User: The target is acidic phospholipase A2 5 from Naja sagittifera.

Target sequence: NTYQFRNMIQCTVPSRSWWDFADYGCYCGCGSGTPVDDLDRCCQVHCNCYRQAGEISGCRPKFKTYTYECSGGTLTCKGDNNACAASSCDCDRLAAICFAGAPYNDNNYNIDLKARCN

Starting antibody Fv, numbered sequentially along each chain: VH: QVQLVQSGAEVKKPGASVKVSCKAFGYRFTRYDTHWVRQAPGQGLEWVGWIDLLRDTLNYAQKFQGRVTMTRDTSISTAYMELSRLRSDDTAVYYCARSTWFFSPFSIWGQGTMVTVSS VL: DIQMTQSPSSVSASVGDRVTIACRASESIGDEINWYQQRPGKAPQLLIYAADEYYSGVPSRFSGSGSGTDFTLTINSLQPEDFATYYCQQDYSDVHTFGGGTKLEIK

In silico complex, binder last:
Amino acid sequence: NTYQFRNMIQCTVPSRSWWDFADYGCYCGCGSGTPVDDLDRCCQVHCNCYRQAGEISGCRPKFKTYTYECSGGTLTCKGDNNACAASSCDCDRLAAICFAGAPYNDNNYNIDLKARCN
Amino acid sequence: QVQLVQSGAEVKKPGASVKVSCKAFGYRFTRYDTHWVRQAPGQGLEWVGWIDLLRDTLNYAQKFQGRVTMTRDTSISTAYMELSRLRSDDTAVYYCARSTWFFSPFSIWGQGTMVTVSS
Amino acid sequence: DIQMTQSPSSVSASVGDRVTIACRASESIGDEINWYQQRPGKAPQLLIYAADEYYSGVPSRFSGSGSGTDFTLTINSLQPEDFATYYCQQDYSDVHTFGGGTKLEIK
């Protein structure tokens, strides 16, 4: 679920507040247009991942509680997740890892969506 | 400045419906989710439900299933909550509140809308 | 639904006192609990999320702790503006629930 996703971000990007990812670029809170940077591309992939996971019958990836572990710098989805939980967990895991590898540009927080995300 | 502004107080008779609006200012309405929380006079907070503004996913507390409808109009950055078949125990202040797209603490709240249901 | 039991329901205290408010979940919720302050006649405001994380601008005299089922909010050295009602809230499940509230009154 999204609470677990926030915890994953805290684990992989401990140096930044998770609030910094709440309104970033065109896709961190999902949207349209050309991603403005690598971090925004991480969010675009995550949005698409949720859409694909949501095609599983009764699956709401944003709300699905799964089992995972973040230990010793390693973020792992556990094997006792059903199809919906496994897909949801993997969407969040890959995004949290992607965020850790992407530069954060303060100028891309809270941008003008109408002007820049066509 | 970031804020949520709600419609004015309503007085309704039992059996009627009420539709409360919540207009967003100072932030990207489509980037955040909207929750509705009510508080009867002298009582605690009670979560009514949620609309995921990105995916149109709805989740209502069980006691409101079948009586509540949450909608939005993104062109005017406004969320709505409609509660039907009103009863006297629906008398409360109704708040809208904002959460982020991936984490649900209610960081910004509207000022509240008093709904009074009386004969 | 996950039930949140808050205690005490009210407390009287003086400026400068230390106050602790407890919240118990009916099942384990990890650290998925938030705390809100509501001043009379006002909307609630977020204080603490994820059991012990500060929301922006929250004074350091507030602190949260706990995990699993038992959680606390502590206010060190009460100030006049802290006299309000405090609510815990779980967001572990997709049906969020609040505690019954704790009213903090001036002695």
């Amino acid at each position: 679920n999204t609470y677990q996703f926030r915890n994953m971000i805290q684990c992989t990007v401990p140096s930044r507040s998770w609030w910094d990812f709440a309104d970033y670029g065109c896709y961190c809170g999902c949207g349209s247009g050309t991603p403005v940077d690598d971090l925004d591309r991480c969010c675009q992939v995550h949005c698409n991942c949720y859409r694909q996971a949501g095609e599983i019958s009764g699956c709401r990836p944003k709300f699905k509680t799964y089992t995972y572990e973040c230990s010793g710098g390693t973020l792992t989805c556990k094997g006792d997740n059903n199809a919906c939980a496994a897909s949801s967990c993997d969407c969040d895991r890959l995004a949290a890892i992607c965020f850790a590898g992407a530069p954060y540009n303060d100028n891309n927080y809270n941008i003008d969506l109408k002007a820049r995300c066509n | 400045q970031v804020q949520l502004v709600q419609s004015g107080a309503e007085v309704k008779k039992p059996g009627a419906s009420v539709k409360v609006s919540c207009k967003a200012f100072g932030y990207r309405f489509t980037r955040y989710d909207t929750h509705w929380v009510r508080q009867a006079p002298g009582q605690g907070l009670e979560w009514v439900g949620w609309i995921d503004l990105l995916r149109d996913t709805l989740n209502y507390a069980q006691k409101f299933q079948g009586r509540v409808t949450m909608t939005r109009d993104t062109s005017i950055s406004t969320a709505y909550m409609e509660l039907s078949r009103l009863r006297s125990d629906d008398t409360a202040v109704y708040y809208c509140a904002r959460s982020t797209w991936f984490f649900s603490p209610f960081s910004i709240w509207g000022q509240g809308t008093m709904v009074t249901v009386s004969s | 639904d996950i039930q949140m039991t808050q205690s005490p329901s009210s407390v009287s205290a003086s400026v400068g006192d230390r106050v602790t408010i407890a919240c118990r979940a009916s099942e384990s919720i990890g650290d998925e609990i938030n705390w809100y302050q509501q001043r009379p006649g006002k909307a609630p405001q977020l204080l603490i999320y994820a059991a012990d994380e500060y929301y922006s601008g929250v004074p350091s005299r507030f602190s949260g702790s706990g995990s699993g089922t038992d959680f606390t909010l502590t206010i060190n050295s009460l100030q006049p503006e802290d006299f309000a009602t405090y609510y815990c809230q779980q967001d572990y499940s997709d049906v969020h629930t609040f505690g019954g509230g704790t009213k903090l009154e001036i002695k």

Reply: Every structure and outcome here is a computed prediction, with no binding measurements behind it.

User: What does the first round, VH R31L+W101E+F102N, do?

Reply: It is predicted to weaken binding greatly. In the starting design, VH R31 forms a salt bridge with target D23, while VH W101 and F102 rest against a largely nonpolar patch that includes target F5 and A22. The variant cannot be placed reliably, so its contacts are unknown. Losing the charge and both rings is a plausible cause, but their shares cannot be separated.

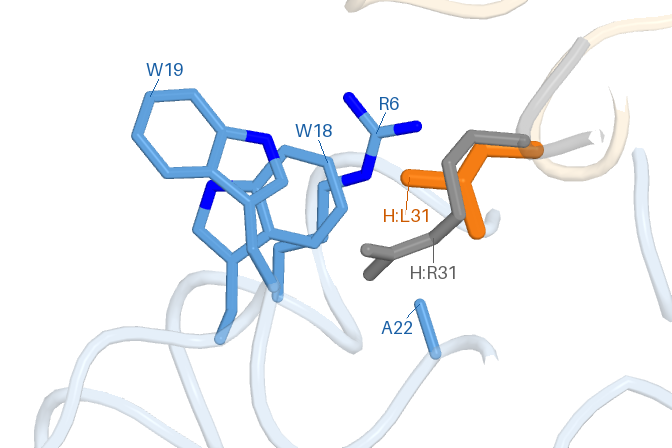
VH R31L near target R6, W18, W19 and A22 (blue), with the old binder overlaid on the new pose, the old side chain gray and the new one orange. Throughout, dashed lines are the polar contacts of just the one model drawn; the text follows the consensus of the predictions, so the two can differ.

User: What about VH D52Y?

Reply: Predicted binding is about unchanged, and the start remains the incumbent. Tyrosine gives up the salt bridge to target K62 but still lies against that lysine, which may compensate.

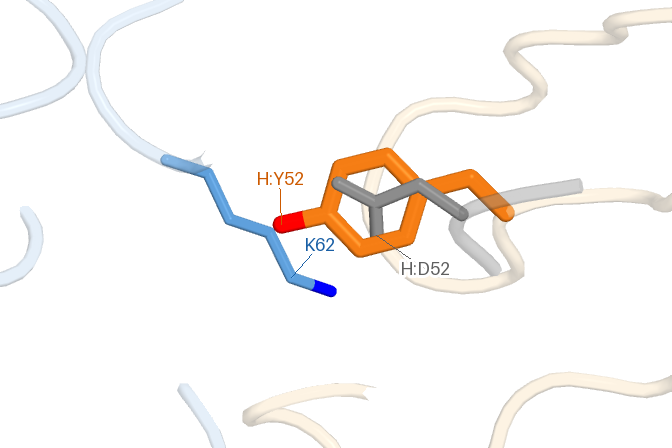
VH D52Y beside target K62.

User: And VH T57E?

Reply: This is a better predicted binder and becomes the incumbent. Threonine rests against target R60, whereas glutamate only grazes it. A negative charge might suit the neighborhood of target R60 and K62, but no new salt bridge appears to explain the gain.

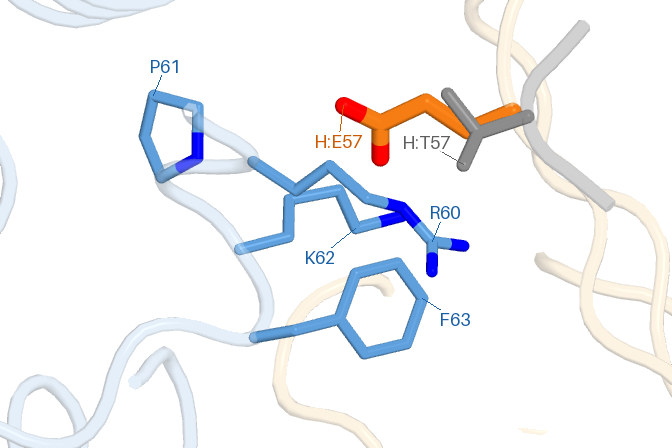
VH T57E with target R60, P61, K62 and F63.

User: How does VH L53N fare on top of that?

Reply: It is predicted to strengthen binding and is carried forward. Neither residue makes a lasting contact with the target, though VH R31 gains one with target C28. Any benefit is probably indirect, perhaps through the shape of CDR-H2.

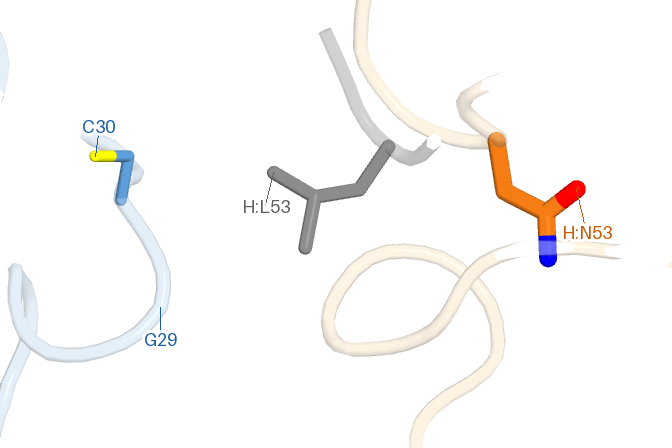
VH L53N with target G29 and C30.

User: What happens with VL Y92F?

Reply: The mutation is predicted to be harmless, and the incumbent stays. Tyrosine only brushes target N1 and T65; phenylalanine makes backbone hydrogen bonds with both and leans on T65. Other contacts disappear, including VH F103 against target F63, so gains and losses may cancel.

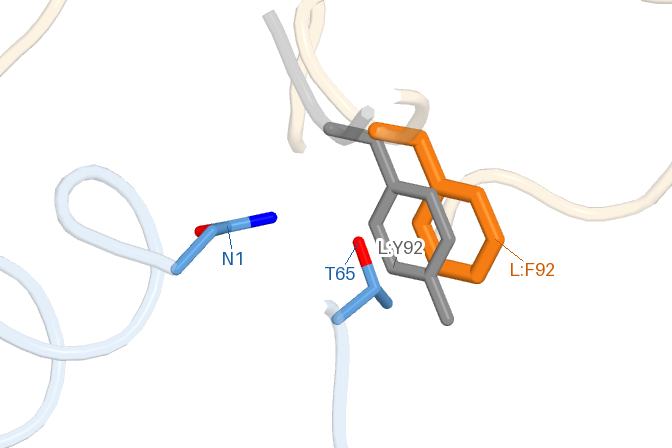
VL Y92F near target N1 and T65, with the old binder overlaid on the new pose.

User: What does VH D52Y do in the current incumbent?

Reply: Here it is predicted to be harmful and is dropped. The aspartate has no stable target partner in this background. Tyrosine hydrogen-bonds to the backbone of target C30, but VH T100 loses target W19 and A22. The ring may be disturbing CDR-H3's fit, a cost that apparently depends on its neighbors, since it is neutral in the starting design.

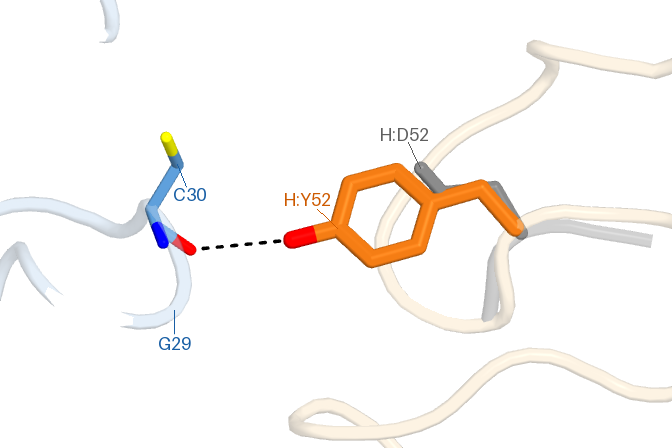
VH D52Y beside target G29 and C30.

User: And VH L58P?

Reply: It is probably a poorer predicted binder, so the incumbent holds. Leucine's glancing contact with target R60 disappears, and VH T100 loses target W19. Proline restricts the backbone, which might reposition the loops.

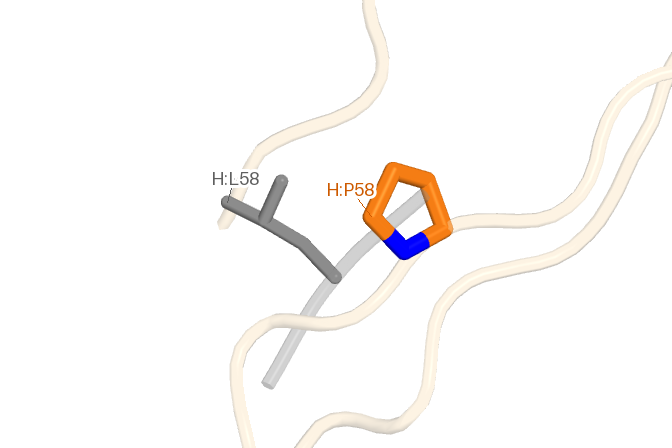
VH L58P, with no target residue close enough to draw.

User: What comes of VH F102Y + VL D31V + VL Y49E?

Reply: Predicted binding is far weaker, and the set is discarded. VH Y102 keeps target F5, F21 and A22 but trades I9 and W18 for C28. VL V31 loses a backbone hydrogen bond with target Y3, and VL E49 gives up target W18 while forming a salt bridge with R6. VH W101 also loses target F5 and H46. Added polarity may suit this greasy surface badly, though no single mutation can be blamed.

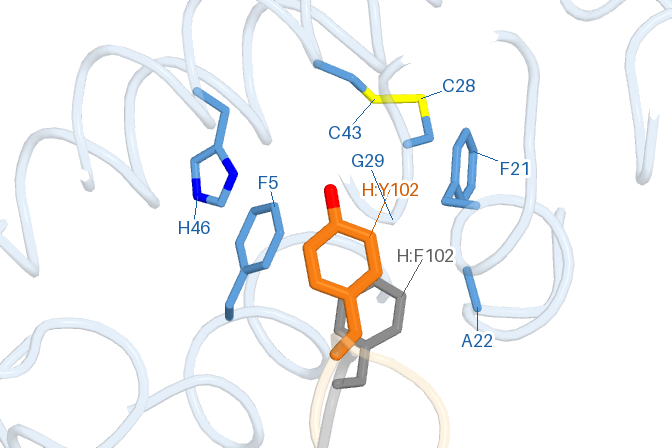
VH F102Y among target F5, F21, A22, C28 and H46.

User: How about VL E32Y?

Reply: It makes little predicted difference and is not kept. Glutamate touches target Y3, and tyrosine extends that to N1 and Q4. Meanwhile VH W101 loses target F5, so broader contact here may be offset in CDR-H3.

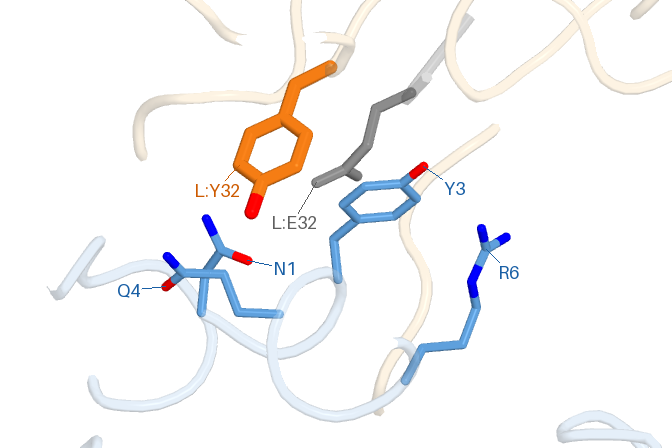
VL E32Y with target N1, Y3, Q4 and R6.

User: What does VH R31N do?

Reply: It is predicted to weaken binding, so arginine stays. Arginine pairs with target D23, lies against L113 and hydrogen-bonds to the backbone of G25, C28 and G29. Asparagine manages only a hydrogen bond to target D23 and contact with G29. It seems to lack the reach and positive charge that this loop favors.

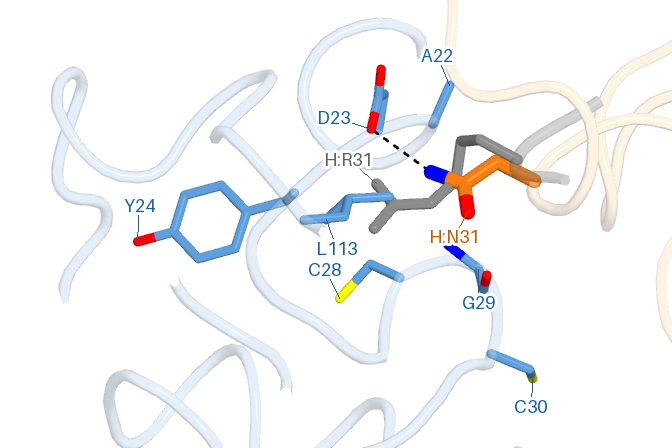
VH R31N near target D23, C28, G29 and L113.

User: And a round with VH D33S + VH L58P + VL E32G?

Reply: The result is a far better predicted binder, and all three mutations enter the incumbent. VH S33 gives up the salt bridge to target K62, which VH D52 now supplies. VH P58 makes a backbone hydrogen bond with target R60. VL G32 only skims target Y3, where glutamate rested, while VH F103 gains target N1 and a backbone hydrogen bond with R6. Smaller side chains may let CDR-H3 settle better, but the credit belongs to the set, particularly as VH L58P alone looks unfavorable.

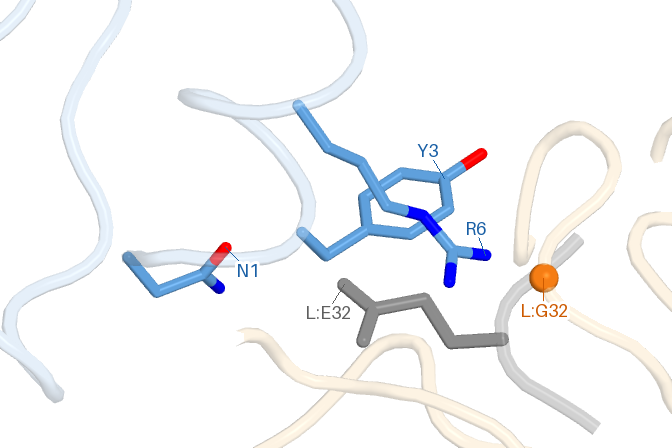
VL E32G with target N1, Y3 and R6.

User: What if VH E57T restores the threonine?

Reply: The reversal is predicted to be harmless, and the incumbent keeps glutamate. Threonine sits against target F63, whereas glutamate only grazes R60 and F63. Glutamate's earlier advantage seems to depend on the background.

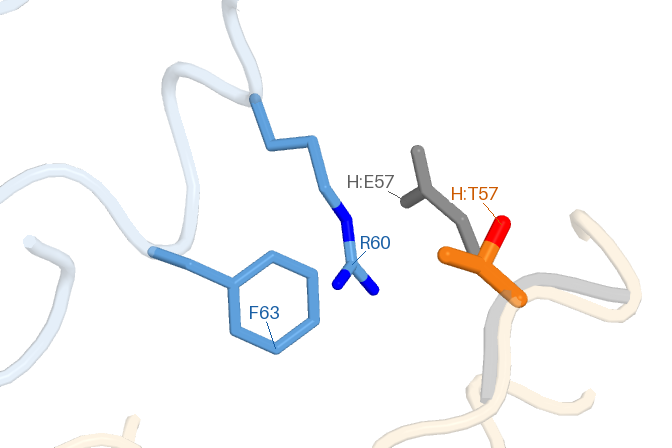
VH E57T beside target R60 and F63.

User: How does VH R31W+D52Y+W101S fare?

Reply: It is predicted to be very harmful and is set aside. It removes the charges that pair with target D23 and K62, along with the ring lying against target F5, A22, G29 and H46. No dependable arrangement of the complex emerges, so new contacts cannot be described.

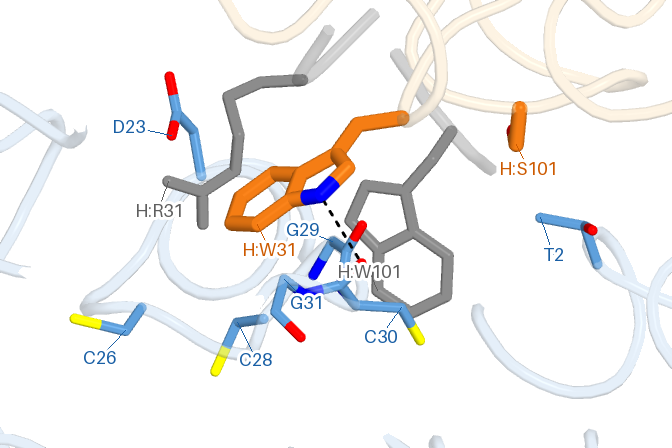
VH R31W+W101S with target T2, D23, C28, G29 and C30.

User: What about VH R28G+W101H+P105A?

Reply: This gives a poorer predicted binder, and the incumbent stands. VH G28 scarcely reaches arginine's partner, target L113. VH H101 keeps target G29 and K62 but loses F5, A22 and H46, and VH A105 loses proline's contacts with target W18 and W19. The binder also shifts on the target, possibly because the smaller residues together fill the site less well.

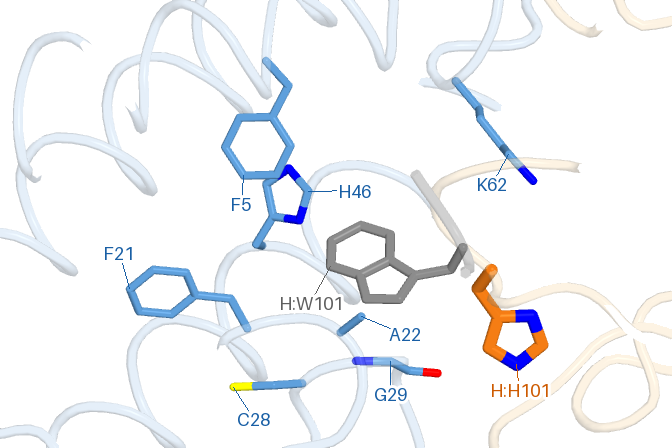
VH W101H among target F5, A22, G29, H46 and K62.

User: And VH Y32R + VH P105L + VL Y92I?

Reply: Together they are predicted to weaken binding and are not retained. VH position 32 stays at the fringe of target D23. VH L105 keeps target W19 but loses W18, and VL I92 touches target N1 and Y3 without the former backbone hydrogen bond to N1. The salt bridge from VH D52 to target K62 also goes. Any of these losses could contribute.

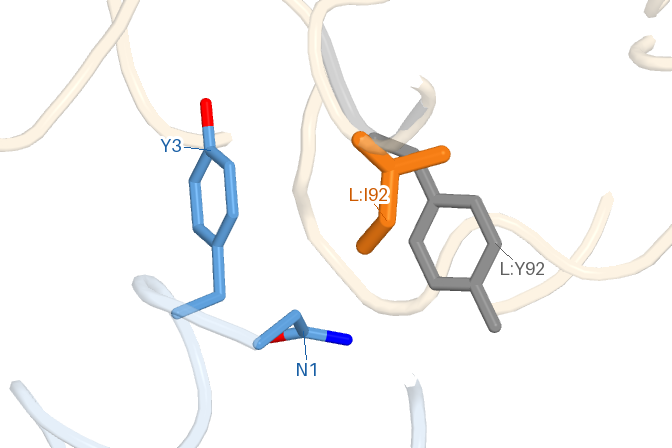
VL Y92I near target N1 and Y3, with the old binder overlaid on the new pose.

User: Which design is best overall?

Reply: The one carrying VH D33S+L53N+T57E+L58P and VL E32G, a far better predicted binder than the start, with a confidently modelled interface.

Its sequence: VH: QVQLVQSGAEVKKPGASVKVSCKAFGYRFTRYSTHWVRQAPGQGLEWVGWIDNLRDEPNYAQKFQGRVTMTRDTSISTAYMELSRLRSDDTAVYYCARSTWFFSPFSIWGQGTMVTVSS VL: DIQMTQSPSSVSASVGDRVTIACRASESIGDGINWYQQRPGKAPQLLIYAADEYYSGVPSRFSGSGSGTDFTLTINSLQPEDFATYYCQQDYSDVHTFGGGTKLEIK

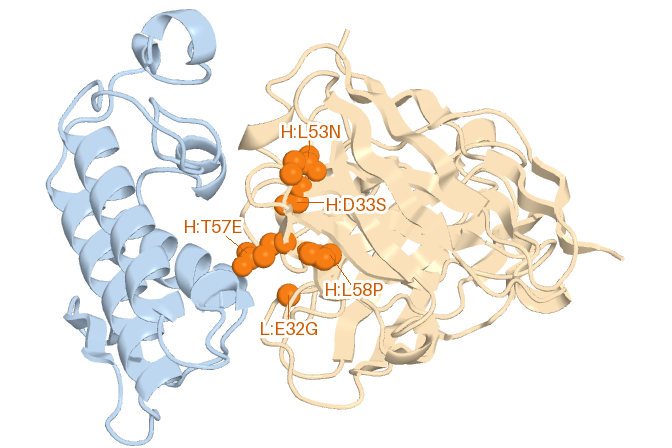
The whole complex, with the target pale blue, the binder pale orange and side chains that differ from the start as orange spheres.

User: What does this target want from a binder?

Reply: The predictions favor a long, positive side chain at VH 31, where arginine engages target D23 and the nearby backbone. They also favor large, nonpolar rings in CDR-H3: VH W101 against target F5, A22 and H46, VH F102 against target I9, W18 and F21, and VH F103 against target Y3 and F63. VH P105 and VL Y49 cover target W18 and W19. Support for these rings comes from contacts and combined mutations, with none tested alone.

Around that core, the predictions favor aspartate at VH 52 facing target K62, asparagine at VH 53, and small residues at VH 33 and VL 32 together with VH P58. They argue against shortening VH R31, against combinations that shrink the core rings or make them more polar, and against assuming that extra contacts at the edge will help.